Mutations in a minibinder designed against a Dreissena polymorpha Kringle domain-containing protein

The target was a Kringle domain-containing protein from Dreissena polymorpha, and its sequence here may represent a single domain.

Target sequence: MCSASSTCWDGLNAVDYTGTISVTASGRTCQKWALDSPHAHTFHSGAPNFPNDNYSDITASNYCRDPDGSQGVSGPFCYTIDPSTPTEACSIPICSSKSFSVYLSFQLFC

Starting binder sequence: LAAEFERLFREFLRRVNKKYGPKLFRRFIKNLRAFMAEAEKNGGTEDEFIAVLRAAGVGSDLFDDFLRRVRAAQQ

All structures and outcomes below were predicted computationally, and none was tested in the laboratory.

Design 1 changed Glu6 to Leu in the binder's first helix and was predicted to bind better than the starting sequence. Glu6 had rested against target Ser101, whereas leucine lay against target Val102 and Tyr103. Removing a charge beside these largely nonpolar side chains may have helped. Although binder Phe5 lost its contact with target Ser101, and binder Phe49 with target Leu108, this design became the current lead.

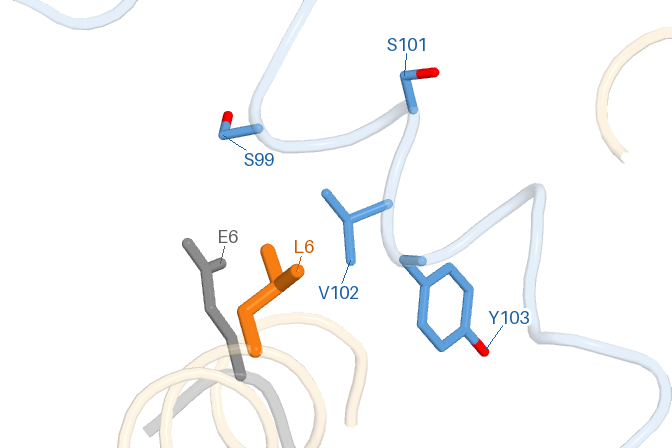
Glu6 to Leu near target Ser101, Val102 and Tyr103, with the old side chain in gray, the new one in orange and target residues in blue. Each close-up shows one of several predicted models, with close polar atoms joined by dashes; some don't hold up in repeat predictions, and the text doesn't count them.

Design 2 changed Phe49 to Tyr in the third helix, and predicted binding was reduced. Phe49 had sat against target Phe106 and Phe109. Tyrosine instead hydrogen-bonded to target Tyr103 and touched Leu104 and Gln107, in a shifted pose that separated binder Phe63 and Leu67 from target Phe109. The added hydroxyl probably suited the cluster of nonpolar rings poorly, and Phe49 was retained.

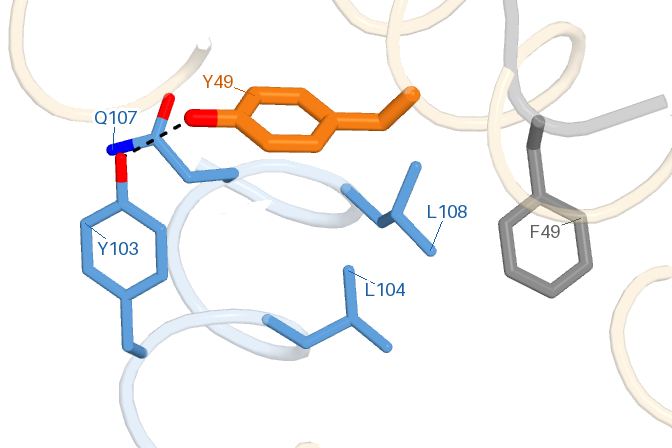
Phe49 to Tyr near target Tyr103, Leu104 and Gln107, with the old binder overlaid on the new pose.

Design 3 combined Leu6 to Phe, Glu46 to Asp and Phe49 to Leu, and was predicted to bind much worse than the current lead. Position 6 traded target Val102 and Tyr103 for Ser101. The smaller side chains at 46 and 49 made no lasting contact, where both predecessors had reached target Phe109. The binder moved, and its Phe63 and Leu67 also left that ring. Uncovering Phe109 was a plausible cause, though no single mutation could be blamed.

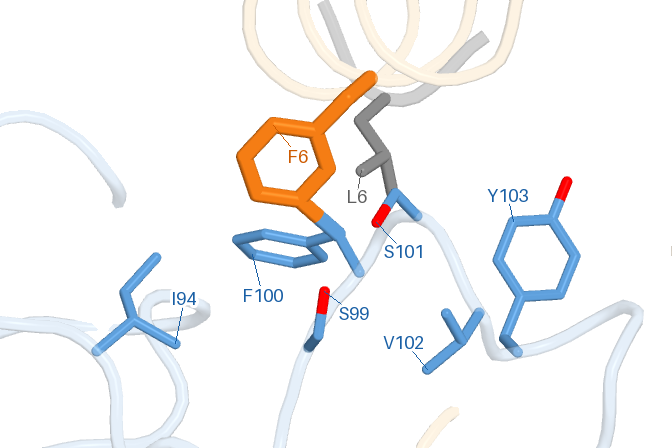
Leu6 to Phe near target Ser101, Val102 and Tyr103.

With Pro22 to Asn in the second helix, design 4 was predicted to bind worse. Proline had lain against Asp68 and Gly69 in a target loop. Asparagine still touched Gly69 and hydrogen-bonded to the Asp68 backbone, but binder Asn17 lost its bond to the backbone of target Ser70. One hydrogen bond thus replaced another, perhaps at the cost of the rigidity that proline supplied. Pro22 was kept.

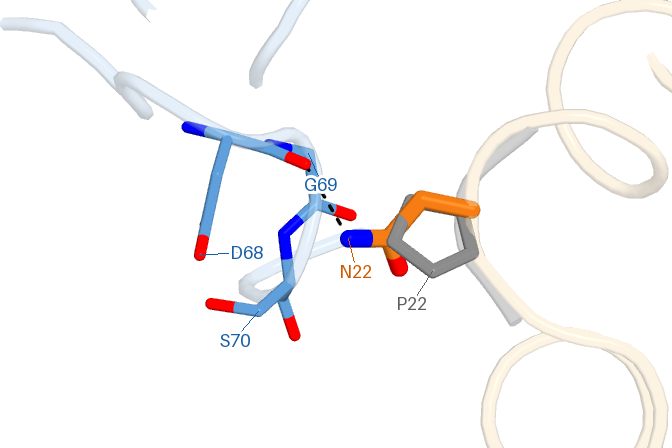
Pro22 to Asn beside target Asp68, Gly69 and Ser70.

Design 5 carried Ala2 to Pro, Ala3 to Leu and Leu6 to Ser, which together left predicted binding essentially unchanged. Position 2 lost target Tyr103, position 6 lost both Val102 and Tyr103, and position 3 had no stable contact before or after. The contacts did not explain this tolerance, but it suggested that design 1 owed more to removing glutamate than to adding leucine. The current lead stayed the same.

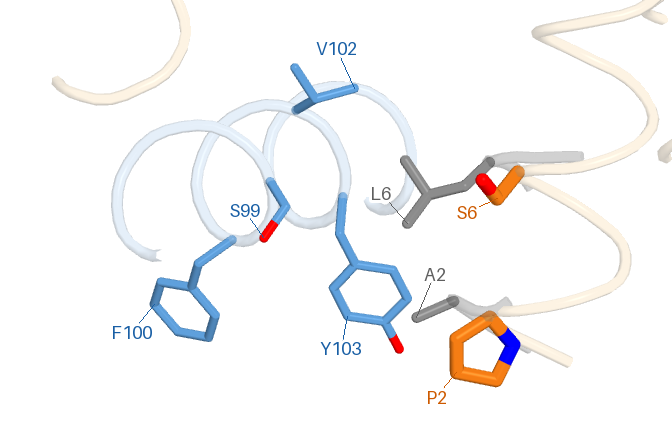
Leu6 to Ser and Ala2 to Pro near target Val102 and Tyr103.

In design 6, Phe35 to Asp, Gly43 to Met and Gly44 to Tyr sharply reduced predicted binding. Aspartate gave up the contact of Phe35 with target Phe106. In the binder's loop, Met43 now reached that ring, while Tyr44 only grazed target Gln107. The pose changed, again pulling binder Phe63 and Leu67 off target Phe109. Either a charge near the aromatic patch or the loss of two flexible glycines could have been responsible, and none of the mutations was kept.

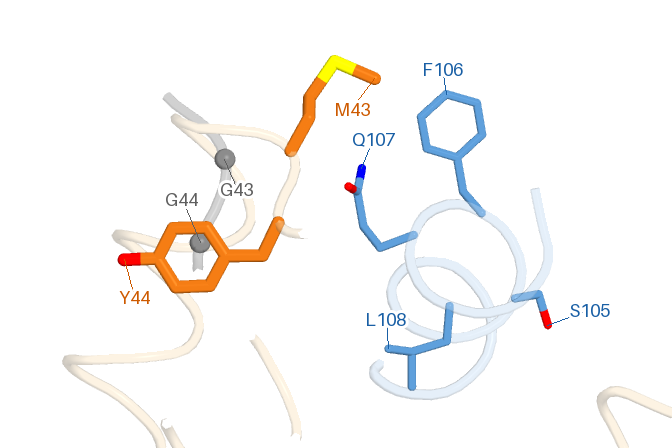
Gly44 to Tyr and Gly43 to Met near target Ser105, Phe106, Gln107 and Leu108.

Design 7 introduced Ala2 to Val, Asn17 to His and Phe25 to Tyr, and predicted binding improved. Valine touched target Tyr103, as alanine had. Asn17 had hydrogen-bonded to the backbone of target Gly69 and Ser70; histidine kept the first bond and laid its ring along Ser70, Gln71 and Gly72. Tyr25 preserved the contact with target Asn13 and added a hydrogen bond to the Leu12 backbone. Binder Arg14 also gained target Val73, while binder Pro22 left target Asp68. Polar rings seemed well suited to loops with exposed backbone, although individual contributions were not separated. All three mutations were carried forward in the new current lead.

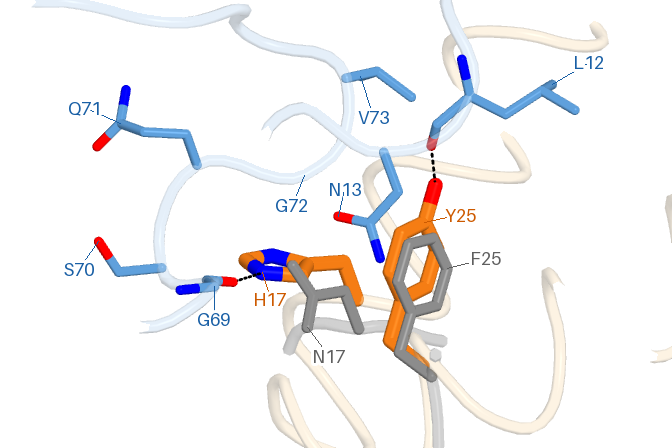
Asn17 to His and Phe25 to Tyr near target Leu12, Asn13 and Gly69 through Val73.

Predicted binding was about the same for design 8, which changed Ala34 to Lys in the second helix. Neither residue made a persistent contact with the target, so the added charge apparently fell outside the interface. It was not adopted.

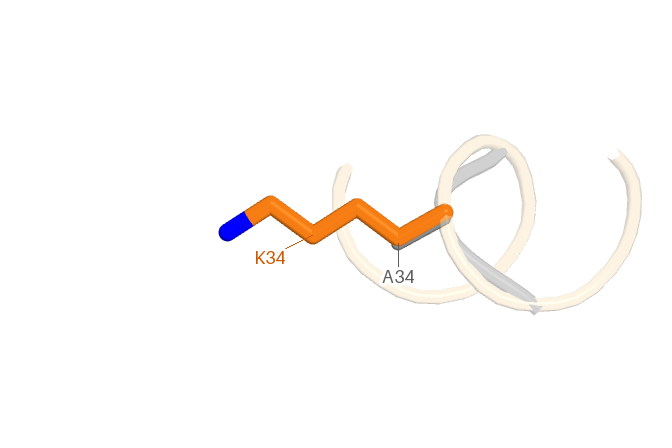
Ala34 to Lys, with no target residue close enough to be drawn.

Design 9, with Phe63 to Leu in the fourth helix, was predicted to bind worse than the current lead. Phenylalanine had contacted target Phe109, which leucine did not reliably reach. Binder Leu67 also lost Phe109, and binder Leu32 lost target Leu12. Because leucine is also nonpolar, the size and flat face of the ring probably mattered, and Phe63 remained.

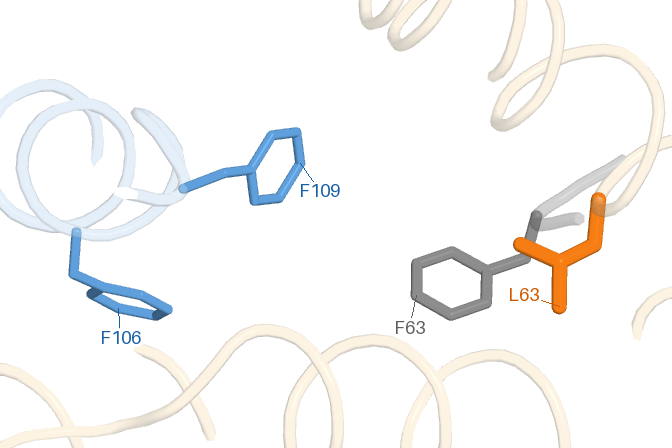
Phe63 to Leu near target Phe106 and Phe109.

Design 10 paired Phe63 to Leu with Leu67 to Met and Arg71 to Val, and predicted binding again fell. The three original residues had all touched target Phe109, Arg71 only faintly, and none of their replacements held a contact. Binder Leu32 again left target Leu12. Phe63 to Leu had been unfavorable alone, and the two additions did not rescue it.

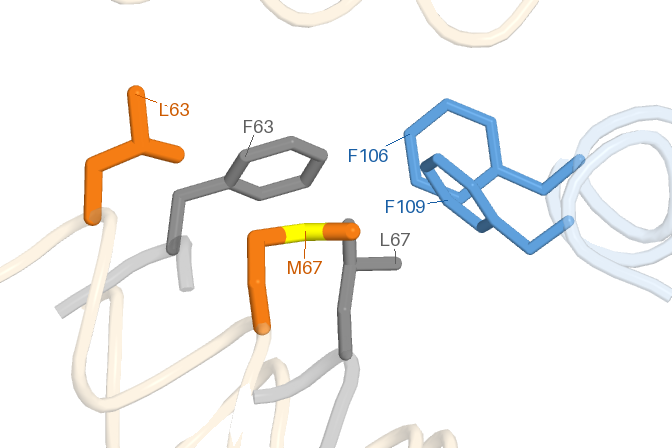
Leu67 to Met and Phe63 to Leu near target Phe106 and Phe109.

Leu32 to Phe, Phe63 to Arg and Val70 to Pro made up design 11, which was predicted to bind worse. Phe32 touched target Leu12 and Phe106, just as leucine had, but Arg63 lost target Phe109 and Pro70 lost a marginal contact with target Cys110. Binder Phe66 gained target Phe106, while binder Arg33 lay less closely against target Asp16. Losing the ring at 63 was a likely contributor, and proline may have strained the fourth helix. The current lead was retained.

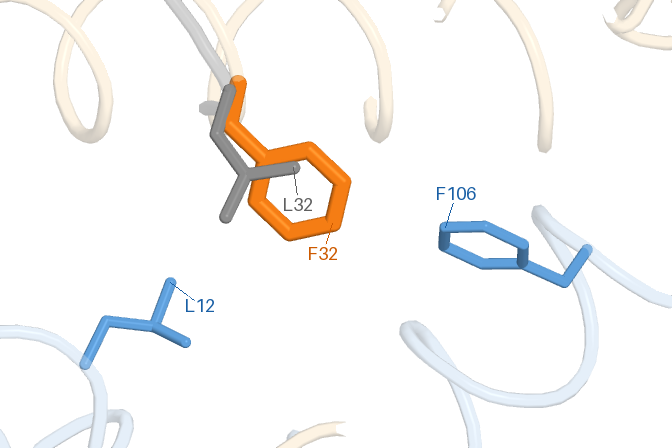
Leu32 to Phe near target Leu12 and Phe106.

Design 12 changed Phe49 to Trp with no appreciable change in predicted binding. Tryptophan kept the contacts with target Phe106 and Phe109. Binder Phe63 and Phe66 gained Phe106, while binder Leu32 lost target Leu12. The site therefore seemed to accept a larger, mostly nonpolar ring more readily than the hydroxyl of tyrosine, but Phe49 stayed in the current lead.

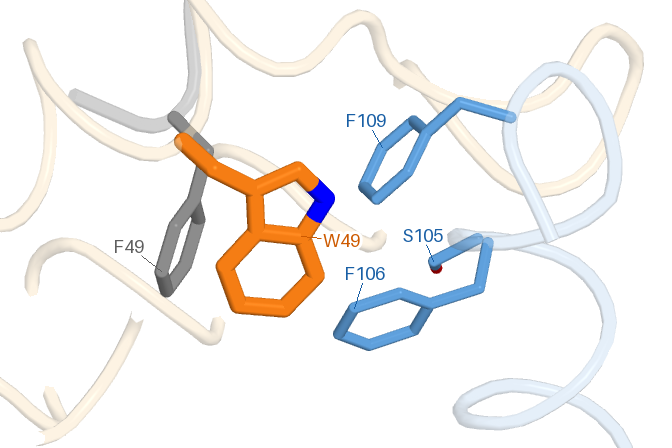
Phe49 to Trp near target Ser105, Phe106 and Phe109.

For design 13, Met36 to Val, Glu46 to Thr and Asp64 to Tyr lowered predicted binding. Met36 had rested on target Val102 and Ser105, with a backbone hydrogen bond to the latter, whereas the shorter valine touched only Ser101. Position 46 still brushed target Phe109, and position 64 remained without a stable partner. Binder Phe35, Phe63 and Phe66 gained aromatic contacts, but binder Leu67 left target Phe109. The lost reach of methionine was a possible explanation, though it was not tested alone, and the set was discarded.

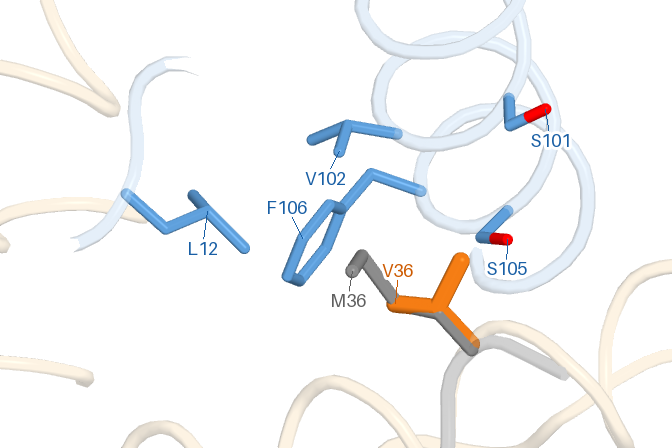
Met36 to Val near target Ser101, Val102 and Ser105.

Design 14 contained Val2 to Tyr, Arg33 to Gln and Thr45 to Ser, and was predicted to bind worse. Arg33 had formed salt bridges with target Asp10 and Asp16. Neutral glutamine managed a hydrogen bond to Asp10 and a contact with target Leu12. Tyr2 left target Tyr103 and only skimmed Ser99, and Ser45 lost a faint contact with target Phe109. Removing the positive charge from an acidic pair seemed the likeliest cause, and none of the three mutations was retained.

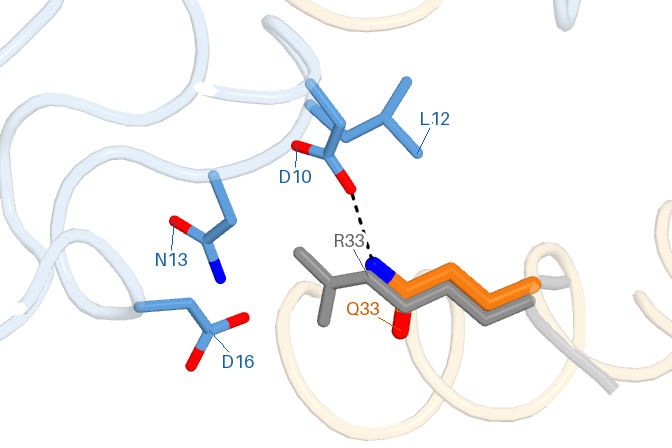
Arg33 to Gln near target Asp10, Leu12 and Asp16.

Design 15 made the mutations Phe5 to His, Leu13 to Phe and Glu40 to Lys, and its predicted binding was reduced. Phe5 had covered target Val102, Tyr103 and Phe106, while the more polar histidine touched only Ser105. Phe13 kept target Val73 and added Leu12 and Phe100. Position 40 exchanged a hydrogen bond to target Ser101 for a backbone bond to Tyr103. The new contacts may not have offset the loss of nonpolar cover on the target's helix, and the current lead was unchanged.

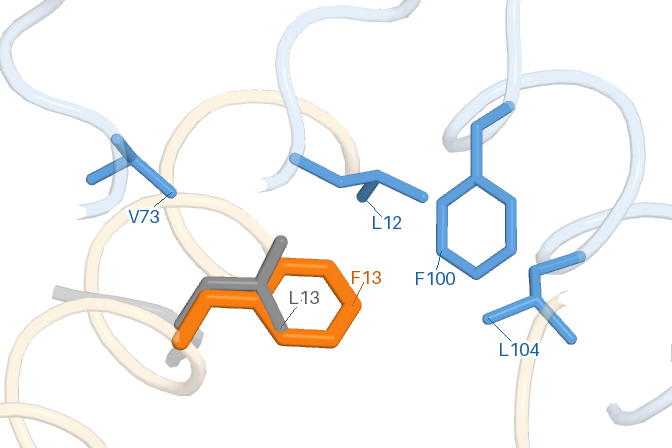
Leu13 to Phe near target Leu12, Val73 and Phe100.

Design 16 combined Arg10 to Asp, Arg26 to Lys and Val70 to Ala, and was predicted to bind far worse. Arg10 had lain against target Val73 and hydrogen-bonded to its backbone. Arg26 had formed a salt bridge with target Asp16, hydrogen-bonded to Asn52 and touched Val15 and Pro51. Val70 had only grazed target Cys110. The mutant could not be placed reliably on the target, so its contacts were unknown. The arginines were the likelier losses, since aspartate cannot donate a side-chain hydrogen bond and lysine lacks arginine's broad guanidinium group.

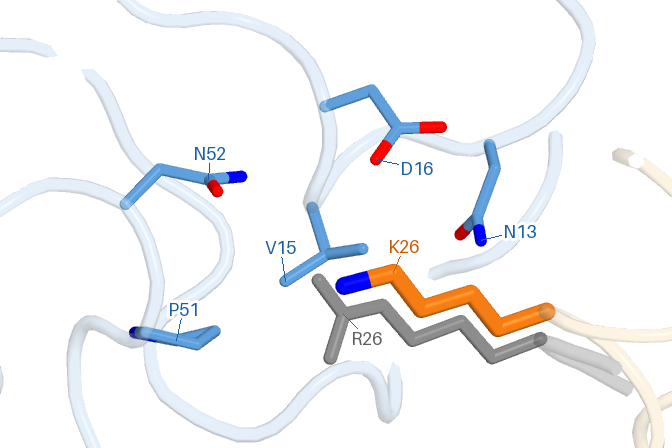
Arg26 to Lys near target Val15, Asp16, Pro51 and Asn52.

Design 7 was the best overall, carrying Ala2 to Val, Glu6 to Leu, Asn17 to His and Phe25 to Tyr. It was predicted to bind far better than the starting sequence, and its interface was modelled with confidence.

Final binder sequence: LVAEFLRLFREFLRRVHKKYGPKLYRRFIKNLRAFMAEAEKNGGTEDEFIAVLRAAGVGSDLFDDFLRRVRAAQQ

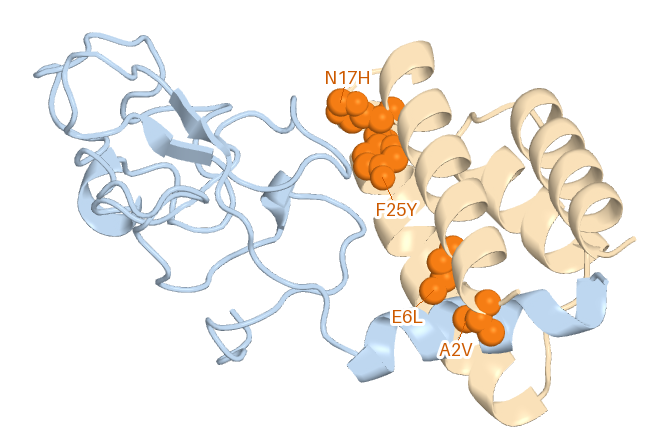
The final complex, with the target in pale blue, the binder in pale orange and side chains that differ from the start as orange spheres.

The predictions favored a binder that covered the target's helical Val102, Tyr103, Phe106 and Phe109 with nonpolar side chains. The clearest preferences were phenylalanine at binder position 63 and phenylalanine or tryptophan at 49, supported by Phe5, Phe35, Met36 and Leu67. At position 6, leucine was preferred to glutamate, and serine was tolerated in combination. Along the target's loops, the predictions favored Pro22 and, as part of one set of mutations, the polar rings of His17 and Tyr25. Arg26 and Arg33 matched the acidic patch of target Asp10 and Asp16, and Arg10 engaged target Val73, although these arginines were only replaced alongside other residues. The predictions argued against tyrosine at 49, leucine at 63, asparagine at 22, and combinations that removed those arginines or put small or polar side chains against the aromatic patch.